Client: How can a helical binder suit a site where greasy side chains on strands lie among acidic and basic ones? My target is a DUF473 domain-containing protein: MRMEEYKIAVVISSGRAVISLLRYLSPLTSERIAMSLPLEGIVVNAGNAIYISLDIEGTLEGVTNQLKAGEVGMNVERKMMIIALRNIKLDFRATRLGIVREGLEVISAAKTGEKARIERI

My starting design is a 63-residue minibinder: MIERLINALIFLLMEYLKAIRRAERAAASGSSSSSSAEEELEALGKQIKILLKKLLQEISESQ

Computed backbone of the complex, before any changes:
């Protein structure tokens, strides 16, 4: 079966968000994330983006140094998933992963140090 | 969990170092953005302290 995207949920204390991992952006990393779920991560709320520290090996692919609001990327070196709350410019290269489909407002309320559970839908 | 906290702390420490450089450049130029740079440093420092406390708790509980 060929998959064009993987839908995942990010579950935090304030609720649940839905993200589509898009294979055409990051075929290796999207698949590795999807096949490793469920995972637990640690939230960092940077104001303009939510970062989630995950125990996942990513691959630098689909490279960007910027994300628009609602876009999802990954800092591969630091193993941090990035959920942009605003249009942001990064001072590092990131792998593009996908987009938030639902619950961007929920994600924006996540607190630094909070656990995030990531599940496949 | 300890490993994920360590990685998040390393990320924040790298961001803190970059913010220090931004604050130094703003102060050297005498620009109005120097107060914004100091606010960024304070916010990052607070988050570093939160994660460090949580890491120390996790280490203590793993004994």
């Amino acid at each position: 079966m060929r998959m064009e995207e993987y839908k995942i949920a990010v579950v935090i204390s304030s609720g649940r968000a839905v993200i589509s991992l898009l294979r055409y952006l990051s075929p290796l990393t999207s698949e590795r994330i999807a096949m490793s779920l469920p995972l637990e991560g640690i939230v960092v709320n940077a104001g303009n983006a939510i970062y989630i520290s995950l125990d996942i090996e990513g691959t630098l692919e689909g490279v960007t140094n910027q994300l628009k609001a609602g876009e999802v990327g990954m800092n591969v070196e630091r193993k941090m998933m990035i959920i942009a709350l605003r249009n942001i410019k990064l001072d590092f290269r990131a792998t593009r992963l996908g987009i938030v489909r639902e619950g961007l407002e929920v994600i924006s309320a996540a607190k630094t140090g909070e656990k995030a559970r990531i599940e496949r839908i | 969990m300890i490993e994920r906290l360590i990685n998040a702390l390393i990320f924040l420490l790298m961001e803190y170092l970059k913010a220090i450089r931004r604050a130094e450049r703003a102060a050297a130029s005498g620009s109005s953005s120097s107060s914004s740079a100091e606010e960024e440093l304070e916010a990052l420092g607070k988050q570093i302290k939160i994660l460090l406390k949580k890491l120390l708790q996790e280490i203590s509980e793993s004994q």

Consultant: It has to balance packing against charge. All the structures and outcomes here are computed predictions, with no assay behind them.

Client: The binder's E3, in helix 1, sits near the target's like-charged D55. Does E to R at position 3 weaken or strengthen the association?

Consultant: It is predicted to strengthen it. R3 forms a salt bridge with D55, probably turning repulsion into attraction. This mutant becomes the running best.

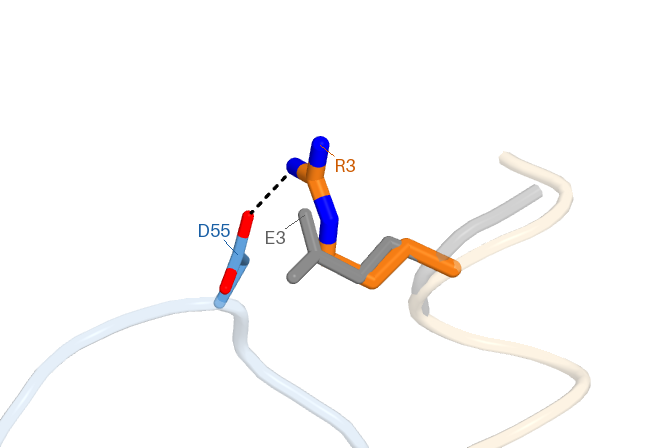
E to R at position 3 beside D55, with the old side chain gray, the new one orange and target residues blue. Throughout, dashed lines are the polar contacts of just the one model drawn; the description keeps to bonds found in a majority of the models.

Client: The binder's R4 hydrogen-bonds to the target's E40 backbone and lies against S53 and D55. What does R to Q at position 4 do to affinity?

Consultant: It raises predicted affinity and is kept. Glutamine preserves the hydrogen bond and adds contact with the target's I42 and L54, so a shorter, neutral side chain may fit better.

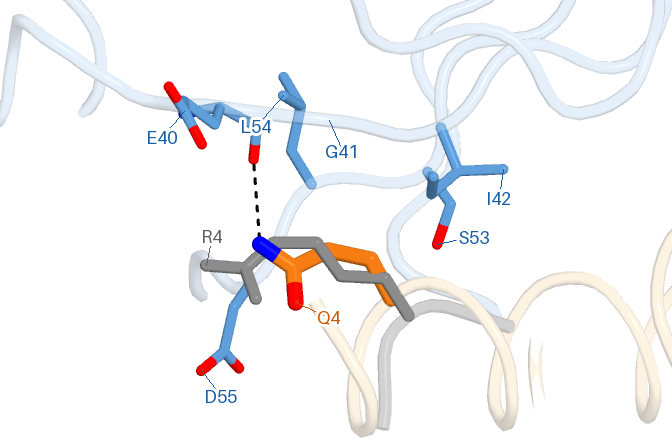
R to Q at position 4, with target E40, I42, S53, L54 and D55.

Client: In helix 2, L51 rests on the target's T112. Is the binder improved by L to R at position 51?

Consultant: It appears not; predicted binding worsens greatly. No reliable bound arrangement emerges, so there are no new contacts to read. The spot may not tolerate a long, charged side chain.

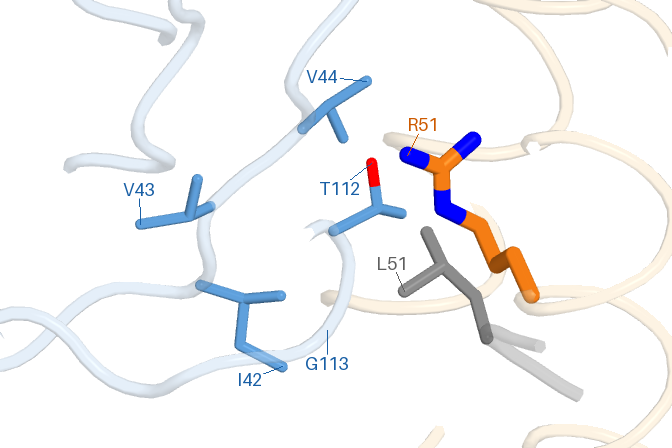
L to R at position 51, with target I42, V44 and T112.

Client: The binder's A8 grazes the target's V44, S53 and M80. Is A to S at position 8 an upgrade over the running best?

Consultant: No, it's a predicted downgrade, despite a new hydrogen bond to S53. Burying a hydroxyl beside greasy residues may cost more than that bond repays.

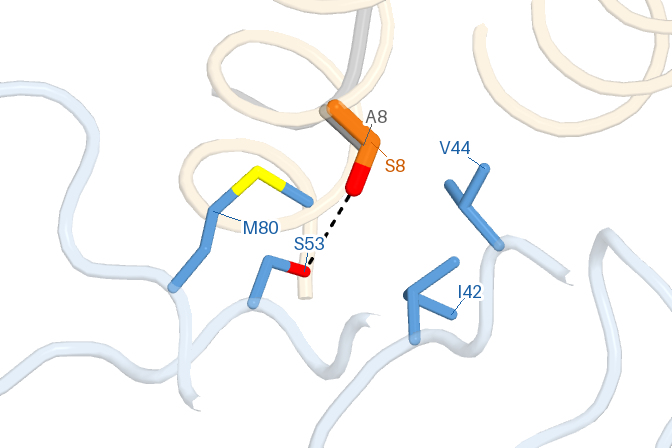
A to S at position 8, with target V44, S53 and M80.

Client: The binder's F11 nestles against the target's Y51, R78 and M80. With F to V at position 11, does the mutant retain less affinity than the running best?

Consultant: Yes, far less is predicted. Valine still meets Y51 and R78 but loses M80, and the binder's M1 sheds contacts too. Valine seems too short to fill the ring's space.

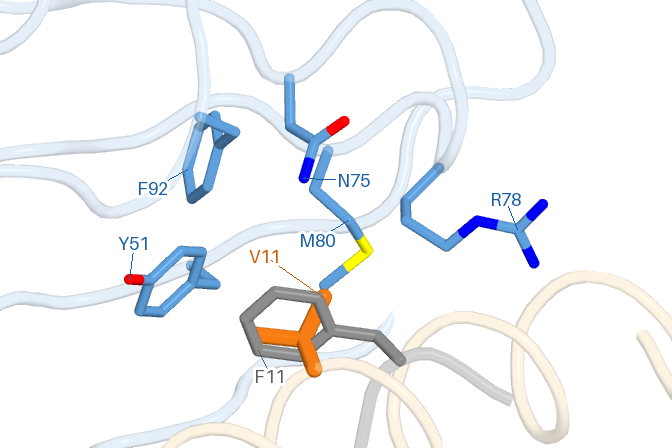
F to V at position 11, with target Y51, R78 and M80.

Client: Back at the leucine on the target's T112, does L to F at position 51 weaken binding?

Consultant: Yes, sharply, in the prediction. The ring touches the target's I42, V44, T112 and G113, while the binder's M1 and Q4 lose some packing. Its bulk may shift the binder, so extra contacts need not help.

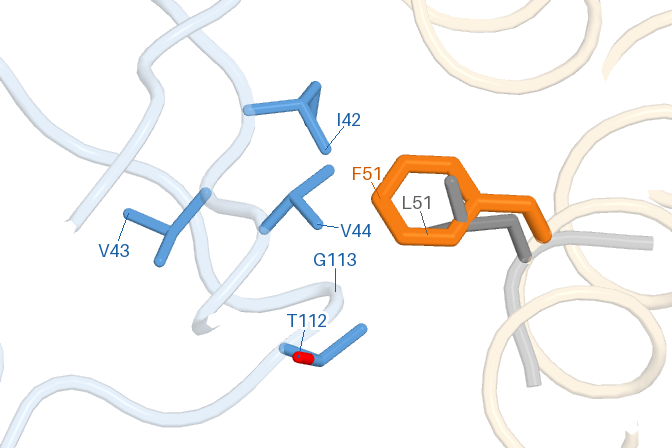
L to F at position 51, with target I42, V44, T112 and G113.

Client: The binder's N7 only brushes the target's S53, R78 and K79. Does N to F at position 7 weaken or strengthen the association?

Consultant: It strengthens the modelled association and is carried forward. The ring lies against the target's D55 and K79, and the binder's A8 settles onto M80. Charged side chains have hydrocarbon stems, which phenylalanine plausibly covers.

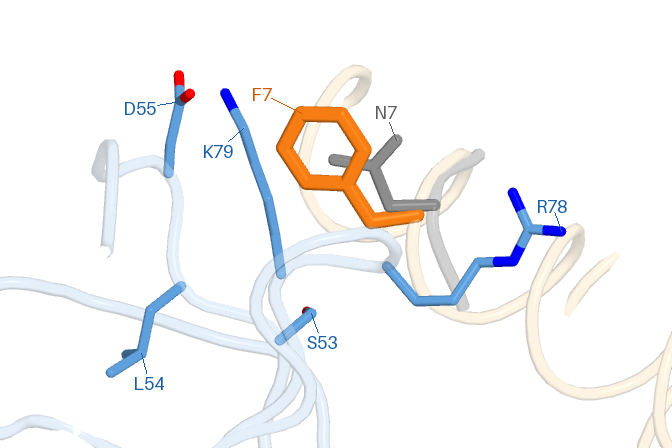
N to F at position 7, with target S53, D55, R78 and K79.

Client: F11 still contacts the target's Y51, R78 and M80. What does F to M at position 11 do to affinity?

Consultant: It lowers computed affinity. Methionine reaches the target's V44 and Y51 but gives up R78 and M80. Together with valine, this suggests that the ring's shape matters beyond its greasiness.

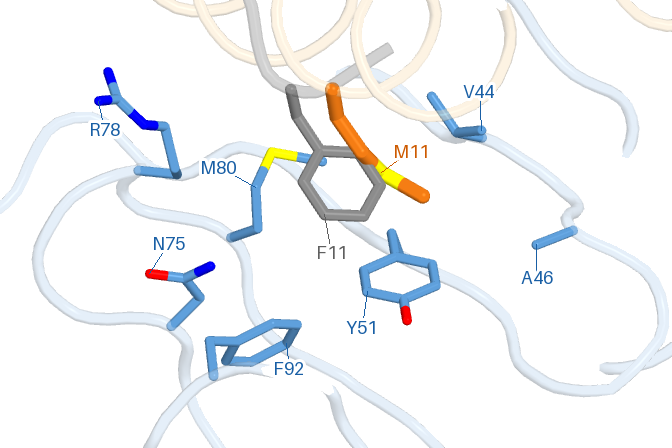
F to M at position 11, with target V44, Y51, R78 and M80.

Client: A8 now sits against the target's M80. Is the binder improved by A to T at position 8?

Consultant: It appears not; predicted binding is much worse. Threonine only skims the target's I42, V44, S53 and M80. Like serine it brings a hydroxyl, and its branch probably crowds a tight spot as well.

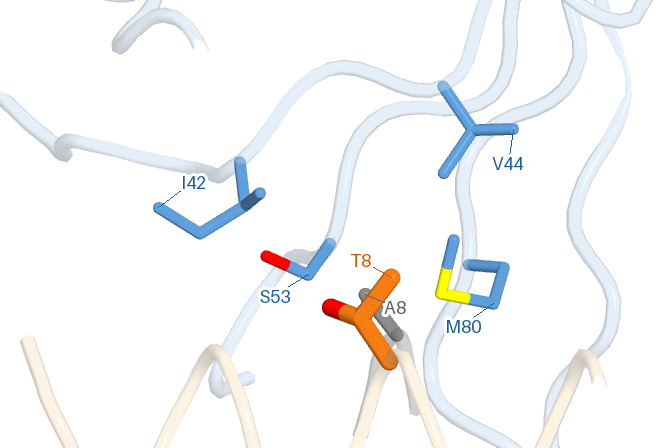
A to T at position 8, with target I42, V44, S53 and M80.

Client: The binder's M14 hardly reaches the target's R78, while its Q47 hydrogen-bonds to the target's T112 and N45 backbone. Is M to E at position 14, with Q to N at position 47, an upgrade?

Consultant: Yes, it's a predicted upgrade, and both join the running best. E14 forms a salt bridge with R78, and N47 keeps the hydrogen bonds while adding contact with the target's V44. The binder's R22 also pairs with the target's D91. Either mutation, or both, could be responsible.

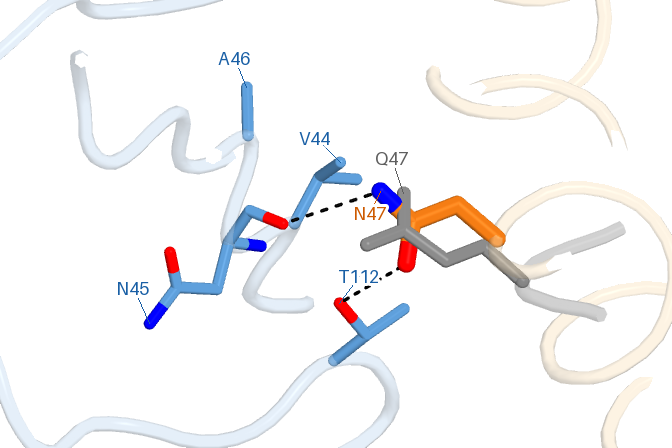
Q to N at position 47, with target V44, N45 and T112.

Client: F7 covers the target's D55 and K79, and L51 meets its T112. With F to Q at position 7 and L to N at position 51, does the mutant retain less affinity?

Consultant: Yes, it is expected to retain less. Q7 keeps only K79, and N51 makes just glancing contact. Lost hydrophobic packing is a likely cause, though the blame can't be divided.

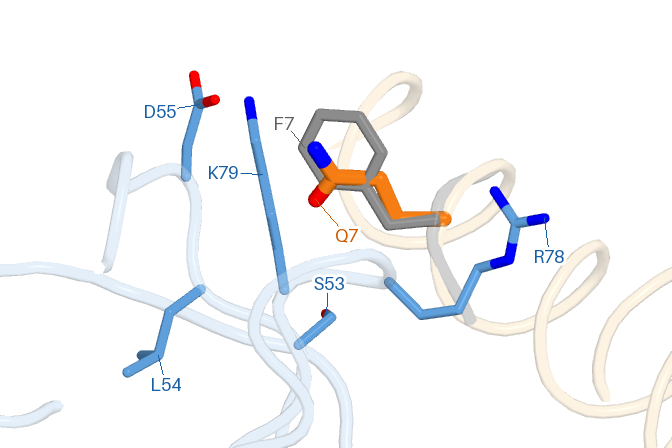
F to Q at position 7, with target D55 and K79.

Client: The binder's I20 and E42 make no lasting target contact. Does I to S at position 20, with E to K at position 42, weaken binding?

Consultant: No, predicted binding looks unaffected, presumably because neither replacement engages the target. The running best stands.

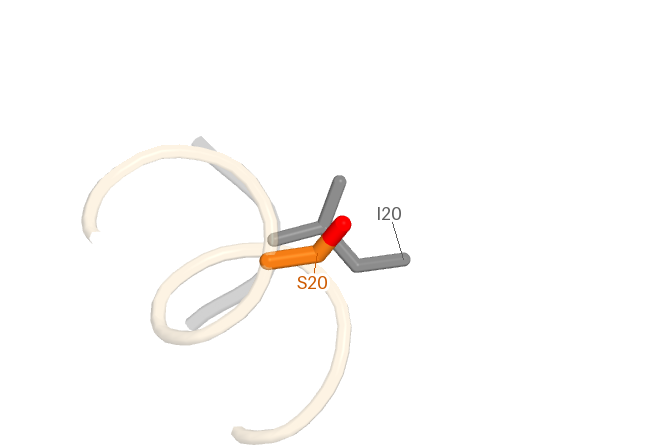
I to S at position 20, with no target residue near enough to draw.

Client: The binder's R22 has that salt bridge to the target's D91. Does R to K at position 22 weaken or strengthen the association?

Consultant: It does neither in the prediction. Lysine keeps the bridge, so either positive side chain seems to serve. R22 stays.

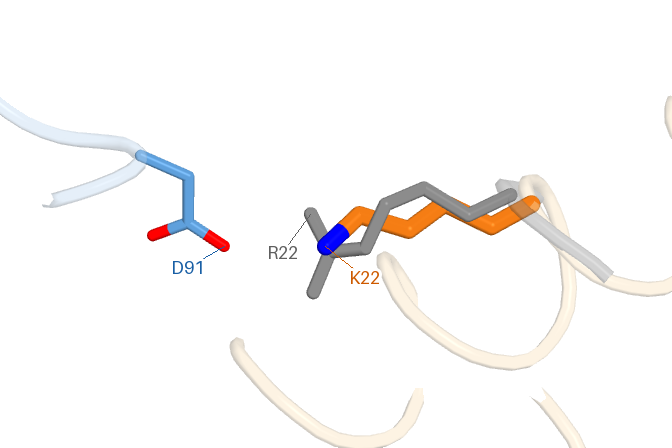
R to K at position 22, with target D91.

Client: The binder's L5 leans on the target's I42. What does L to T at position 5 do to affinity?

Consultant: Nothing meaningful; computed affinity holds steady. Threonine scarcely reaches I42, suggesting that this contact contributes little. L5 is retained.

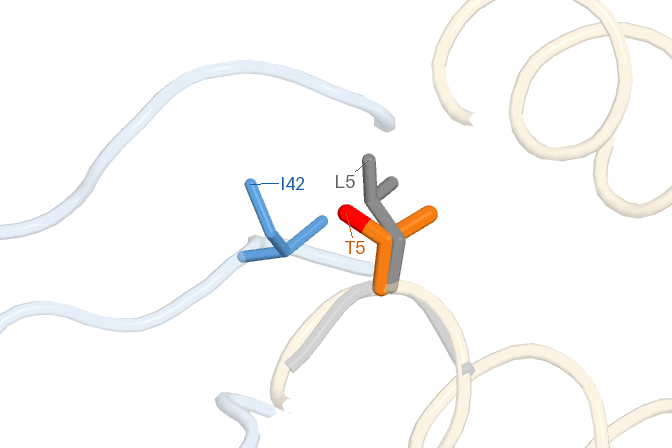
L to T at position 5, with target I42.

Client: The binder's A19 and A37 have no consistent target partner. Is it improved by A to V at position 19 plus A to Y at position 37?

Consultant: It appears not; predicted binding is about the same. The larger side chains find no partner either, which probably explains it, and neither is kept.

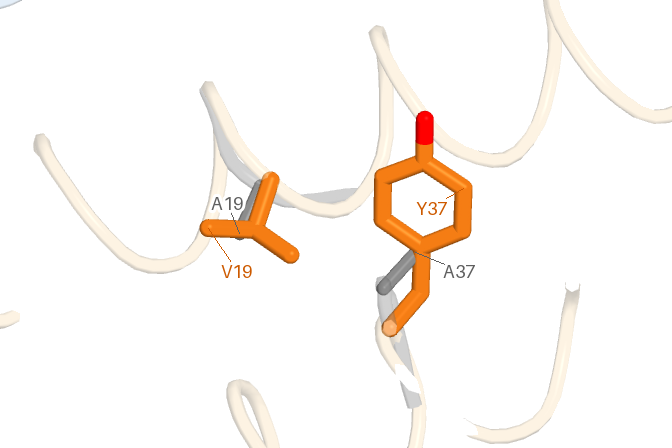
A to V at position 19 and A to Y at position 37, with no target residue near enough to draw.

Client: The binder's E15 touches the target's F92 near the like-charged D91, and L5 still meets the target's I42. Is E to R at position 15, with L to T at position 5, an upgrade?

Consultant: No, it's a predicted sideways move, and isn't adopted. R15 bridges to D91, while T5 loosens from I42 and N47 loses the target's V44. The contacts don't clearly explain why relieving the repulsion brings no gain.

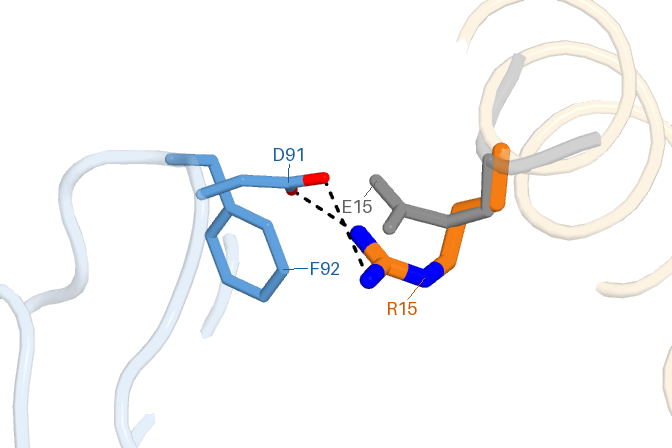
E to R at position 15, with target D91 and F92.

Client: The binder's I10 lies along the target's R78. With I to R at position 10, does the mutant retain less affinity?

Consultant: No, modelled affinity is about the same, although R10 puts a positive charge near R78. Perhaps water or the binder's nearby E14 softens the repulsion. I10 stays.

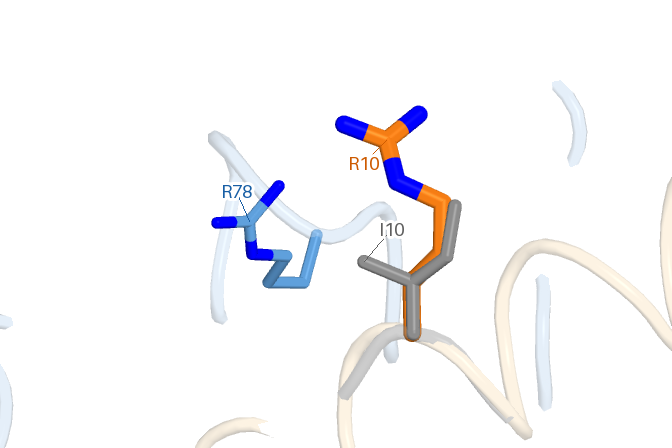
I to R at position 10, with target R78.

Client: Which design is best overall?

Consultant: The one carrying R3, Q4, F7, E14 and N47, which is predicted to bind far better than the start, with a confidently modelled interface: MIRQLIFALIFLLEEYLKAIRRAERAAASGSSSSSSAEEELEALGKNIKILLKKLLQEISESQ

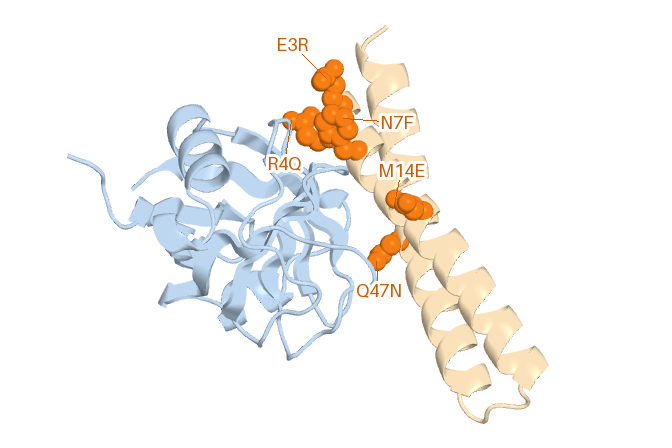
The final complex, with the target pale blue, the binder pale orange and side chains that differ from the start as orange spheres.

Client: So what does this target want from a binder?

Consultant: The predictions favor a closely fitted hydrophobic center: phenylalanine at binder position 11 against the target's Y51, R78 and M80, a small alanine at 8 by M80, and leucine at 51 on T112. Around it, they favor an aromatic ring at 7 over D55 and K79, a positive charge at 3 facing D55, and glutamine at 4 reaching the E40 backbone. Glutamate at 14 by R78 and asparagine at 47 by N45 and T112 are supported only as a pair.

They argue against hydroxyl-bearing residues at 8, valine or methionine at 11, and bulky or charged replacements at 51. Binder positions 5, 10, 15 and 22, and those away from the target, tolerate the mutations tried, so a new salt bridge or a nearby like charge does not always change predicted binding.